Side-chain preferences of an antibody Fv against a KTSC domain

The binder covers a surface of helix, strand and loop on a KTSC domain-containing protein from Bacteroidota. At its centre, a helix bearing alanines and basic residues runs into a loop of proline, aromatic and acidic residues. All structures and binding outcomes described here come from computation, and none has been measured.

Target sequence: MIQMRRKRLTNKNKIYTPGSETTISLNYSPVSEVLEVEFTGGKIYHYLHVRPEVWEDYKTEVRMGGSSGAFVNARIKPFYDPVRLE

Starting Fv: VH: QVQLVQSGAEVKKPGASVKVSCKASGYGSLTENMNWVRQAPRQGLEWMGMIQPYDGLTRYAQKFKDRVTMTRDTSTSTVYMELSSLRSEDTAVYYCARDSPVTEESFAIVYWGQGTLVTVSS VL: DIVMTQTPLSLSVTPGQPASISCRSSESLVSPIGGTHLYWYLHKPGQPPQLLIYLVSNRFSGVPDRFSGSGSGTDFTLKISRVEAEDVGVYYCMQTATGRNTFGGGTKVEIK

Backbone model:
């Protein structure tokens, strides 16, 4: 049985969040519908089946000066099970 | 300030369904989820599930997942909880309850509706 | 779903004396990305539940300083340093660590 390791998304859609104490970067693949969040402390998670509308909301929240950590804690973590990357 | 107004008391027979509404009369944000919590007579508080009012995503307690449906109508700032296949043990007061920020990044249930008594009897 | 176990089920307390309520979770409430998602509520007869303590040890606005929370991991405690008549009601711990929230079974506090 071949064991597949999950890889980081390419940097095409990556956004850095230097003003956040919770997140370092956000990324998204519209083809696979995967949200990638890099947290402070070095942990990286994938959230699967995240529709493009949620990604647009996240980008809008961050762009308008809203909290990346609040968005994750209210809109992502309660509704999606994380997959941790090494 | 957020106010949550629920629909009135209901009496149902076993096997029926009930749909309780909860109207928010203040503003909310993209990050404030709506919870449903019930309390049966002489029992504790029981979380049933929650809904994100903007995108409609839901998460249900395992006990209720096959019988509960939560929906929203964004044009009227109203959420609904429907519980099907009612039994006598579903007799309870049902509350809607909204998350509110307690820190810049964390939330807790702060605002509660007045409660809706649902009585299930033959 | 995470099971939250409260002890004792009830307390009868002489006014002015301390009270202590224990809450234990079946799994750690520590988030891998920060915070311990444990909350305390008071449910008085005829009122909706009210938030007392958030994130283990922080008093919510307007909550008297005789209430304090402590604990870590799976074991948590609410203390009332001097119980007053208005403190009567049922106390619940609640977790939000997994998105499927759960309340403890409740601890009824009465005055002797």
């Amino acid at each position: 049985m071949i064991q597949m390791r999950r890889k980081r998304l390419t940097n095409k859609n990556k956004i850095y969040t230097p003003g956040s104490e919770t997140t370092i970067s956000l990324n998204y693949s519209p083809v696979s519908e995967v949200l990638e969040v890099e947290f402070t402390g070095g942990k990286i998670y994938h959230y699967l089946h995240v529709r493009p509308e949620v990604w647009e909301d996240y980008k809008t929240e961050v762009r308008m000066g809203g909290s990346s950590g609040a968005f994750v804690n209210a809109r992502i973590k309660p509704f999606y099970d994380p997959v941790r990357l090494e | 300030q957020v106010q949550l107004v629920q629909s009135g008391a209901e009496v149902k027979k076993p096997g029926a369904s009930v749909k309780v509404s909860c109207k928010a009369s203040g503003y909310g944000s993209l990050t404030e989820n709506m919870n449903w919590v019930r309390q049966a007579p002489r029992q504790g508080l029981e979380w049933m599930g929650m809904i994100q009012p903007y995108d409609g995503l839901t998460r249900y307690a395992q006990k209720f997942k096959d019988r509960v449906t939560m929906t929203r109508d964004t044009s009227t700032s109203t959420v609904y909880m429907e519980l099907s296949s009612l039994r006598s043990e579903d007799t309870a007061v049902y509350y809607c309850a909204r998350d509110s920020p307690v820190t810049e990044e964390s939330f807790a249930i702060v605002y509660w509706g007045q409660g809706t008594l649902v009585t299930v009897s033959s | 779903d995470i099971v939250m176990t409260q002890t004792p089920l009830s307390l009868s307390v002489t006014p002015g004396q301390p009270a202590s309520i224990s809450c234990r979770s079946s799994e750690s409430l520590v988030s891998p990305i920060g915070g311990t998602h444990l909350y305390w509520y008071l449910h008085k007869p005829g009122q909706p539940p009210q938030l007392l303590i958030y994130l283990v040890s922080n008093r919510f606005s307007g909550v008297p300083d005789r209430f304090s929370g402590s604990g870590s991991g799976t074991d948590f405690t609410l203390k009332i340093s001097r119980v007053e008549a208005e403190d009567v009601g049922v106390y619940y711990c609640m977790q939000t660590a997994t998105g499927r929230n759960t309340f403890g079974g409740g601890t009824k506090v009465e005055i002797k």

Numbering is sequential along each chain and follows no antibody scheme. Binder residues are marked HC (heavy chain) or LC (light chain), and unmarked residues belong to the target. Each round tests one swap on the reference, the best design so far, which is initially the starting Fv.

1. HC L30D is a large predicted loss for binding. The original leucine, in CDR-H1, only grazes Glu61 and Arg75. The variant cannot be placed reliably on the target, so the cause is uncertain, although a carboxylate near Glu61 may be repelled.

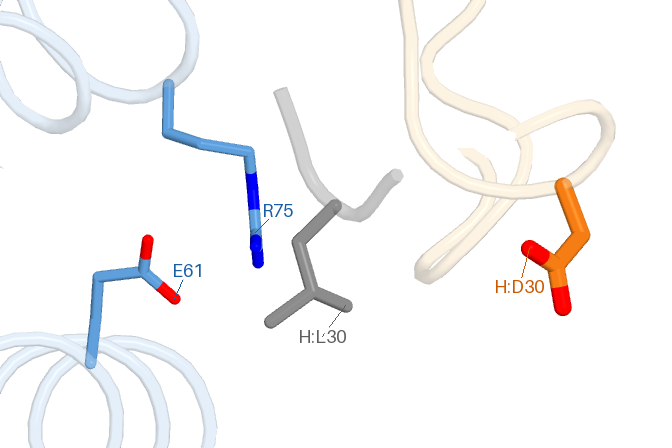
HC L30D overlaid on the reference pose near Glu61 and Arg75, with the old side chain gray, the new one orange and target residues blue. Throughout, dashed lines are the polar contacts of just the one model drawn; some don't hold up in repeat predictions, and the text doesn't count them.

2. HC N33L: a much worse binder, as modelled. In CDR-H1, the asparagine hydrogen-bonds to the backbone of Ala74 and rests against Phe79. Leucine is similar in size but cannot form that bond, which may be why no dependable binding arrangement emerges.

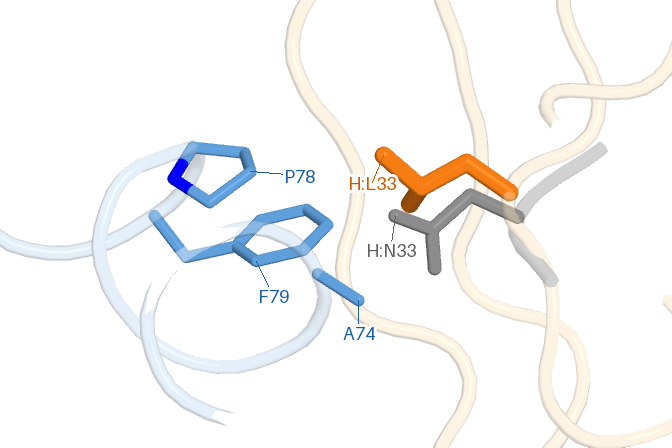
HC N33L with Ala74, Pro78 and Phe79.

3. Predicted binding after HC L57I is sharply reduced. This CDR-H2 leucine lies against Phe79 and Tyr80, whereas the isoleucine variant has no well-defined placement. Since the swap keeps hydrophobicity and moves the branch nearer the backbone, shape probably matters beside these rings.

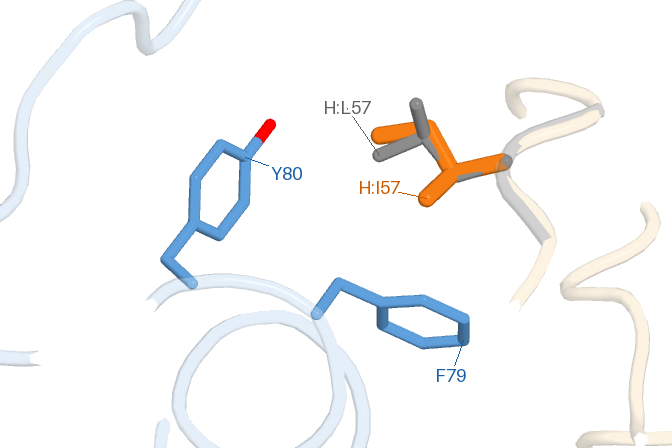
HC L57I overlaid on the reference pose beside Phe79 and Tyr80.

4. With HC D55P in place, the binder is expected to fall far short of the reference. The CDR-H2 aspartate forms a salt bridge with Arg75. Proline removes the charge and restricts the backbone, and either change could account for the poorly determined complex.

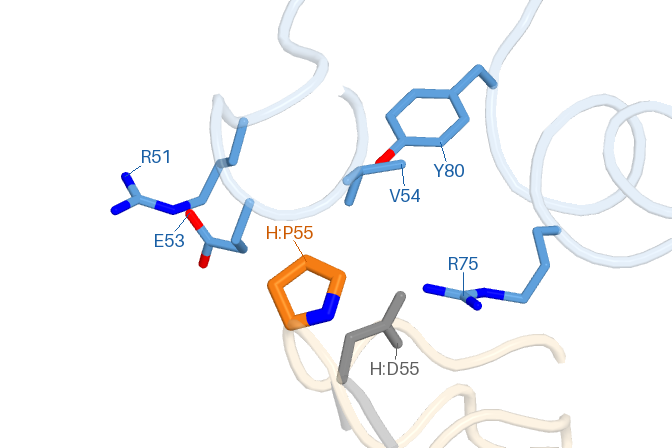
HC D55P with Arg51, Glu53, Val54, Arg75 and Tyr80.

5. Grafting HC L30Q onto the reference leaves its computed grip about the same. Glutamine hydrogen-bonds to Glu61 and Arg75, which leucine merely brushes, but these bonds may only repay the cost of displacing water. The position thus accepts a neutral polar residue far better than aspartate. The starting Fv remains the reference.

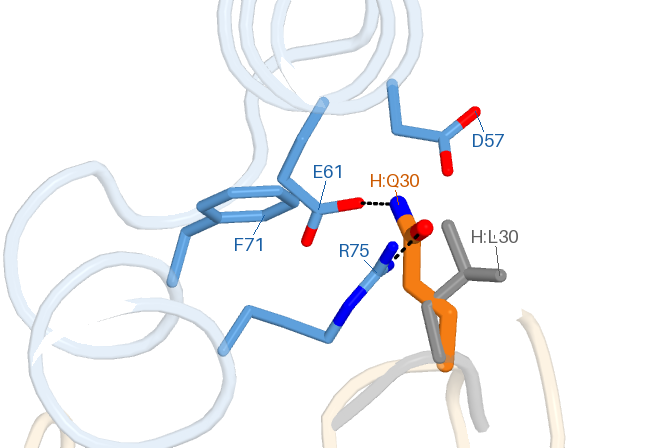
HC L30Q with Asp57, Glu61, Phe71 and Arg75.

6. The predicted effect of HC L57F is strongly unfavorable for binding. Leucine's fit against Phe79 and Tyr80 gives way to a complex too uncertain to interpret. With isoleucine also faring badly, the site seems to require leucine's particular shape, and a ring may be too bulky.

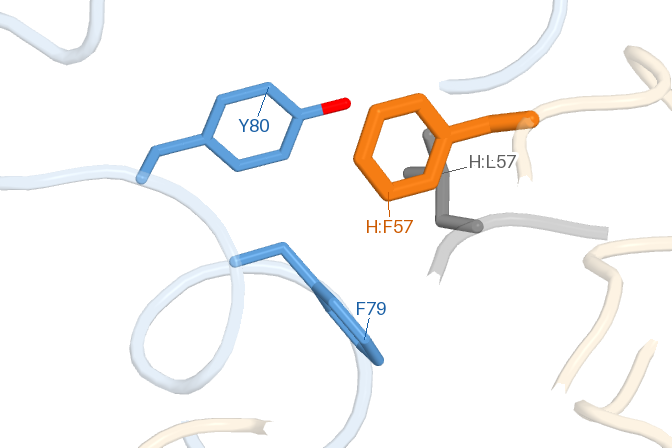
HC L57F beside Phe79 and Tyr80.

7. HC S106Q is a large gain for predicted binding. The CDR-H3 serine has no persistent contact with the target, while the longer glutamine just reaches Asn73. Elsewhere, LC Pro32 gains packing against Pro82. These modest changes do not fully explain the gain, which may involve a better seating of neighbouring loops. The variant becomes the reference.

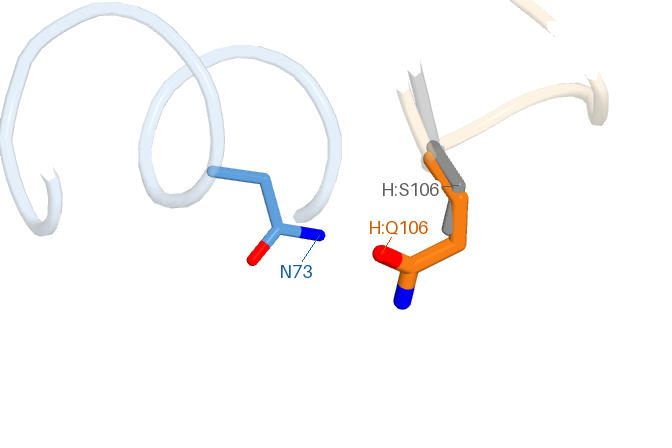
HC S106Q beside Asn73.

8. HC E104R: a better binder by prediction. The CDR-H3 glutamate skims Ala70, and arginine skims both Ser67 and Ala70, while HC Glu105 loses its packing on Ala70. The contacts offer no clear explanation, though reversing the charge may help at longer range. The swap is carried forward alongside HC S106Q.

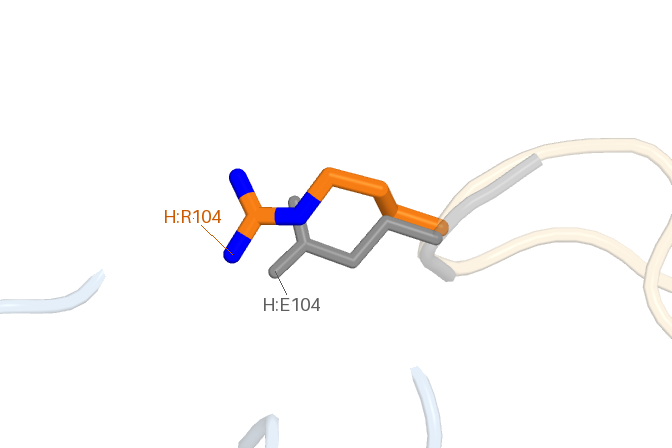
HC E104R, with no target residue near enough to be drawn.

9. Modelled binding after HC Q106G is greatly reduced. Glycine gives up the light contact with Asn73. Lys77 loses its hydrogen bonds to LC His37 and the backbone of LC Thr96 but gains one to LC Ser31, and HC Glu105 regains packing on Ala70. Both glycine and serine rank far below glutamine, suggesting that the longer side chain helps organize this region. Glutamine stays.

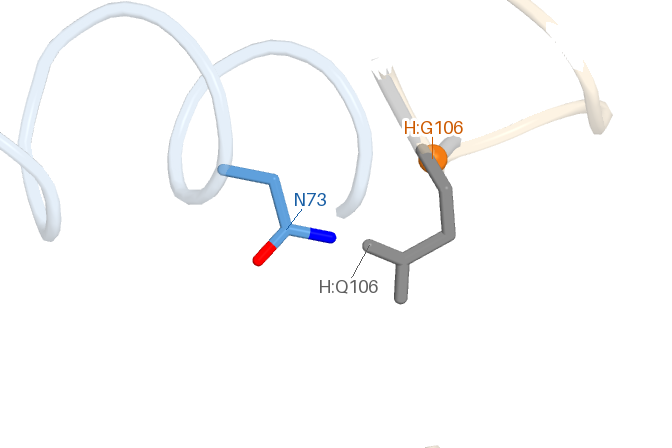
HC Q106G beside Asn73.

10. With HC T58W in place, the binder is predicted to roughly match the reference. Threonine and tryptophan alike make only marginal contact with Phe79, so this CDR-H2 side chain probably points away from the interface. New packing of HC Tyr54 on Arg75 brings no evident benefit, and the swap is not kept.

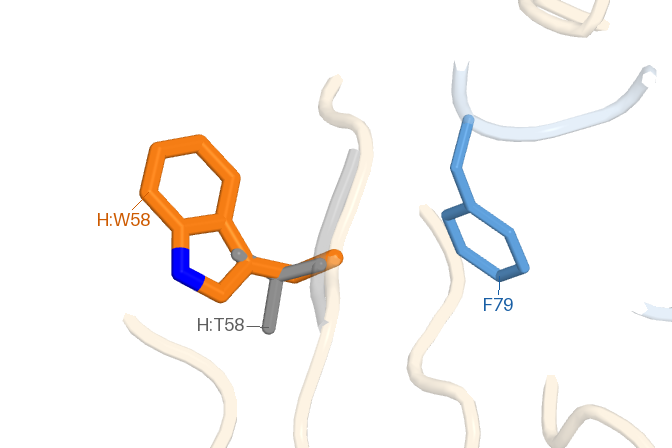
HC T58W beside Phe79.

11. Grafting HC R59W onto the reference greatly loosens its predicted grip. The CDR-H2 arginine hydrogen-bonds to the backbone of Phe79, packs against that residue and forms a salt bridge with Asp81. The variant yields no trustworthy pose, plausibly because a rigid, neutral ring cannot reproduce this combination of reach and charge.

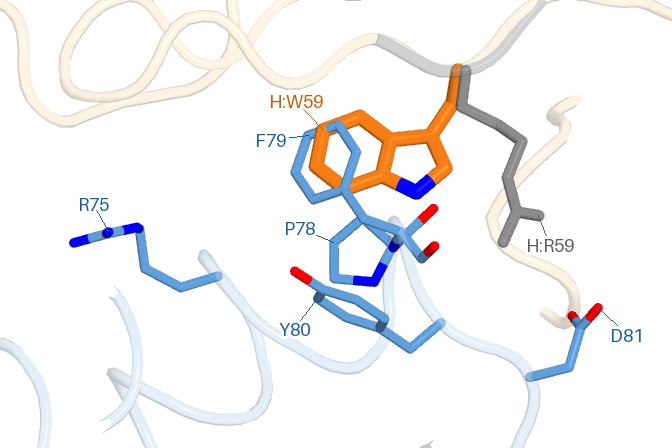
HC R59W overlaid on the reference pose with Arg75, Pro78, Phe79, Tyr80 and Asp81.

12. The computed effect of HC E105D is essentially neutral for binding. Both acids, in CDR-H3, hydrogen-bond to Thr22 and Ser67, lie against Gly69 and bond through their backbone to Asn73. HC Tyr54 again gains contact with Arg75. The loop apparently accommodates the shorter side chain, and the reference keeps glutamate.

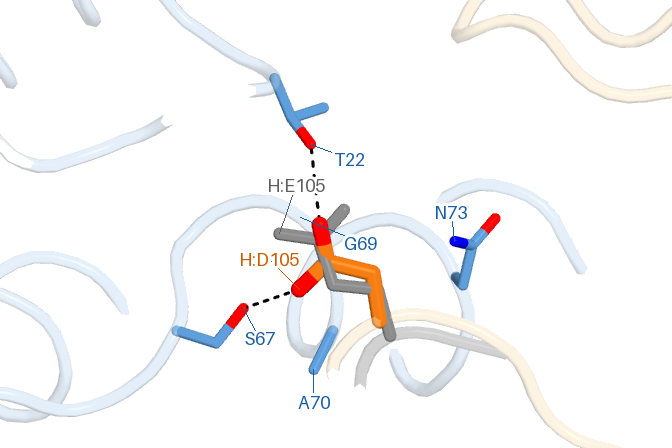
HC E105D with Thr22, Ser67, Gly69, Ala70 and Asn73.

13. HC Q52D is a heavy loss for predicted binding. The CDR-H2 glutamine sits against Arg75 and Phe79, whereas the variant's position on the target is unresolved. Although an acid might seem to suit Arg75, aspartate is shorter and may place a poorly solvated charge beside the aromatic ring.

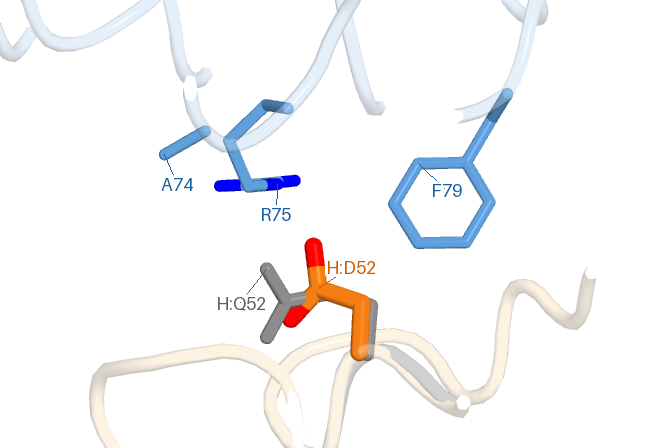
HC Q52D overlaid on the reference pose with Ala74, Arg75 and Phe79.

14. LC I33G: a better binder, as computed. The CDR-L1 isoleucine packs against Phe39, Val72 and Asn73, while glycine only grazes Phe39. However, the adjacent LC Pro32 gains packing on Phe39 and a hydrogen bond from its backbone to Lys77, and HC Arg59 gains one to the backbone of Pro78. Removing the side chain may let the loop settle more favorably. LC His37 and LC Thr96 lose their bonds to Lys77, so that loss alone is unlikely to explain round 9. This variant becomes the reference.

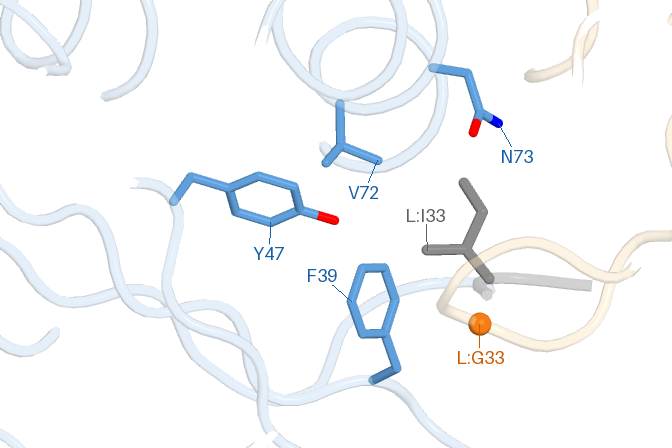
LC I33G with Phe39, Tyr47, Val72 and Asn73.

15. Expected binding after HC Q52F is reduced. Phenylalanine contacts Arg75 and Phe79 just as glutamine does, so the partners alone do not explain the decline. The penalty is milder than with aspartate, consistent with a site that favors a neutral side chain of moderate bulk. Glutamine is retained.

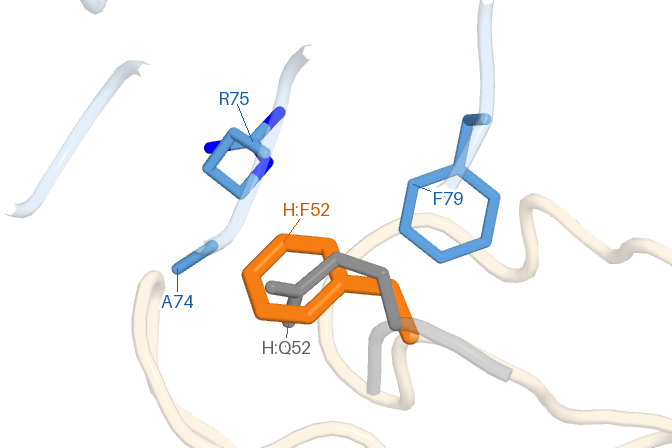
HC Q52F with Ala74, Arg75 and Phe79.

16. With HC R59I in place, the binder is predicted to underperform the reference by a wide margin. Isoleucine still packs against Phe79 but loses the Asp81 salt bridge and the hydrogen bonds to the backbone of Pro78 and Phe79. The binder shifts, and packing is lost between HC Thr31 and Ala74 and between HC Met50 and Pro78. Together with round 11, this suggests that arginine's polar contacts anchor the Fv.

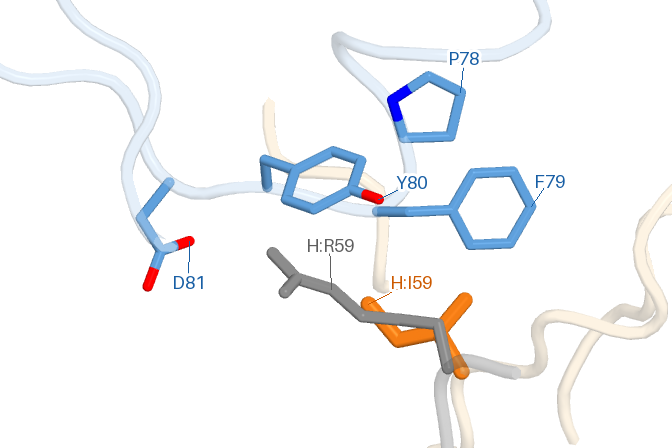
HC R59I with Pro78, Phe79, Tyr80 and Asp81.

17. Grafting HC M50N onto the reference loosens its modelled grip. The CDR-H2 methionine spans Pro78 and Phe79, but asparagine reaches only Phe79, and HC Arg59 loses its bond to the Pro78 backbone. New packing of HC Tyr54 on Arg75 and LC Pro32 on Lys77 does not compensate. A long nonpolar side chain probably suits the proline ring better, and methionine stays.

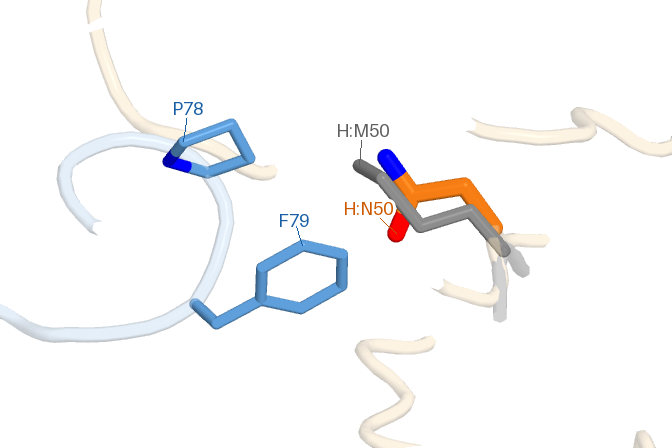
HC M50N beside Pro78 and Phe79.

The best design overall is that of round 14, combining HC E104R, HC S106Q and LC I33G. Its predicted binding is far better than that of the starting Fv, and its interface is modelled with confidence.

Final Fv: VH: QVQLVQSGAEVKKPGASVKVSCKASGYGSLTENMNWVRQAPRQGLEWMGMIQPYDGLTRYAQKFKDRVTMTRDTSTSTVYMELSSLRSEDTAVYYCARDSPVTREQFAIVYWGQGTLVTVSS VL: DIVMTQTPLSLSVTPGQPASISCRSSESLVSPGGGTHLYWYLHKPGQPPQLLIYLVSNRFSGVPDRFSGSGSGTDFTLKISRVEAEDVGVYYCMQTATGRNTFGGGTKVEIK

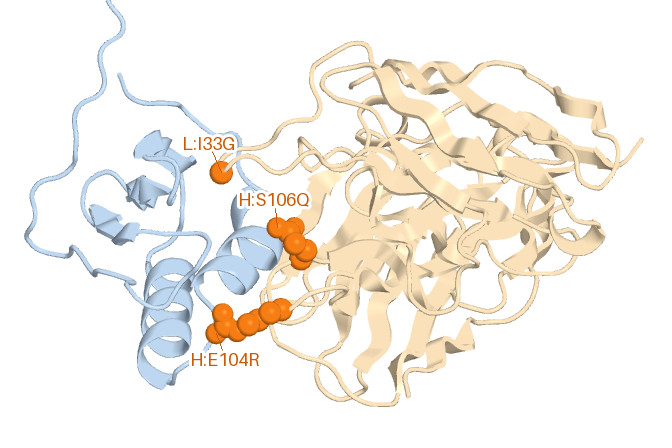
The whole final complex, with the target pale blue, the binder pale orange and side chains that differ from the start as orange spheres.

The predictions favor a binder that surrounds Phe79 and meets the polar groups on either side. That interface rests on a hydrogen-bonding amide at HC Asn33, a long nonpolar chain at HC Met50, a neutral amide at HC Gln52 and the specific shape of HC Leu57, flanked by HC Asp55 paired with Arg75 and HC Arg59 paired with Asp81. Either acid serves at HC position 105. HC Thr31, HC Phe107 and LC Pro32 add packing, although no swap tests them.

Around this core, the predictions favor glutamine at HC position 106, arginine at HC position 104 and glycine at LC position 33, despite their sparse direct contacts. They disfavor aspartate at HC positions 30 and 52, small residues at HC position 106, aromatic rings at HC positions 52, 57 and 59, and nonpolar replacements for the side chains that bond to Ala74, Arg75 and Asp81.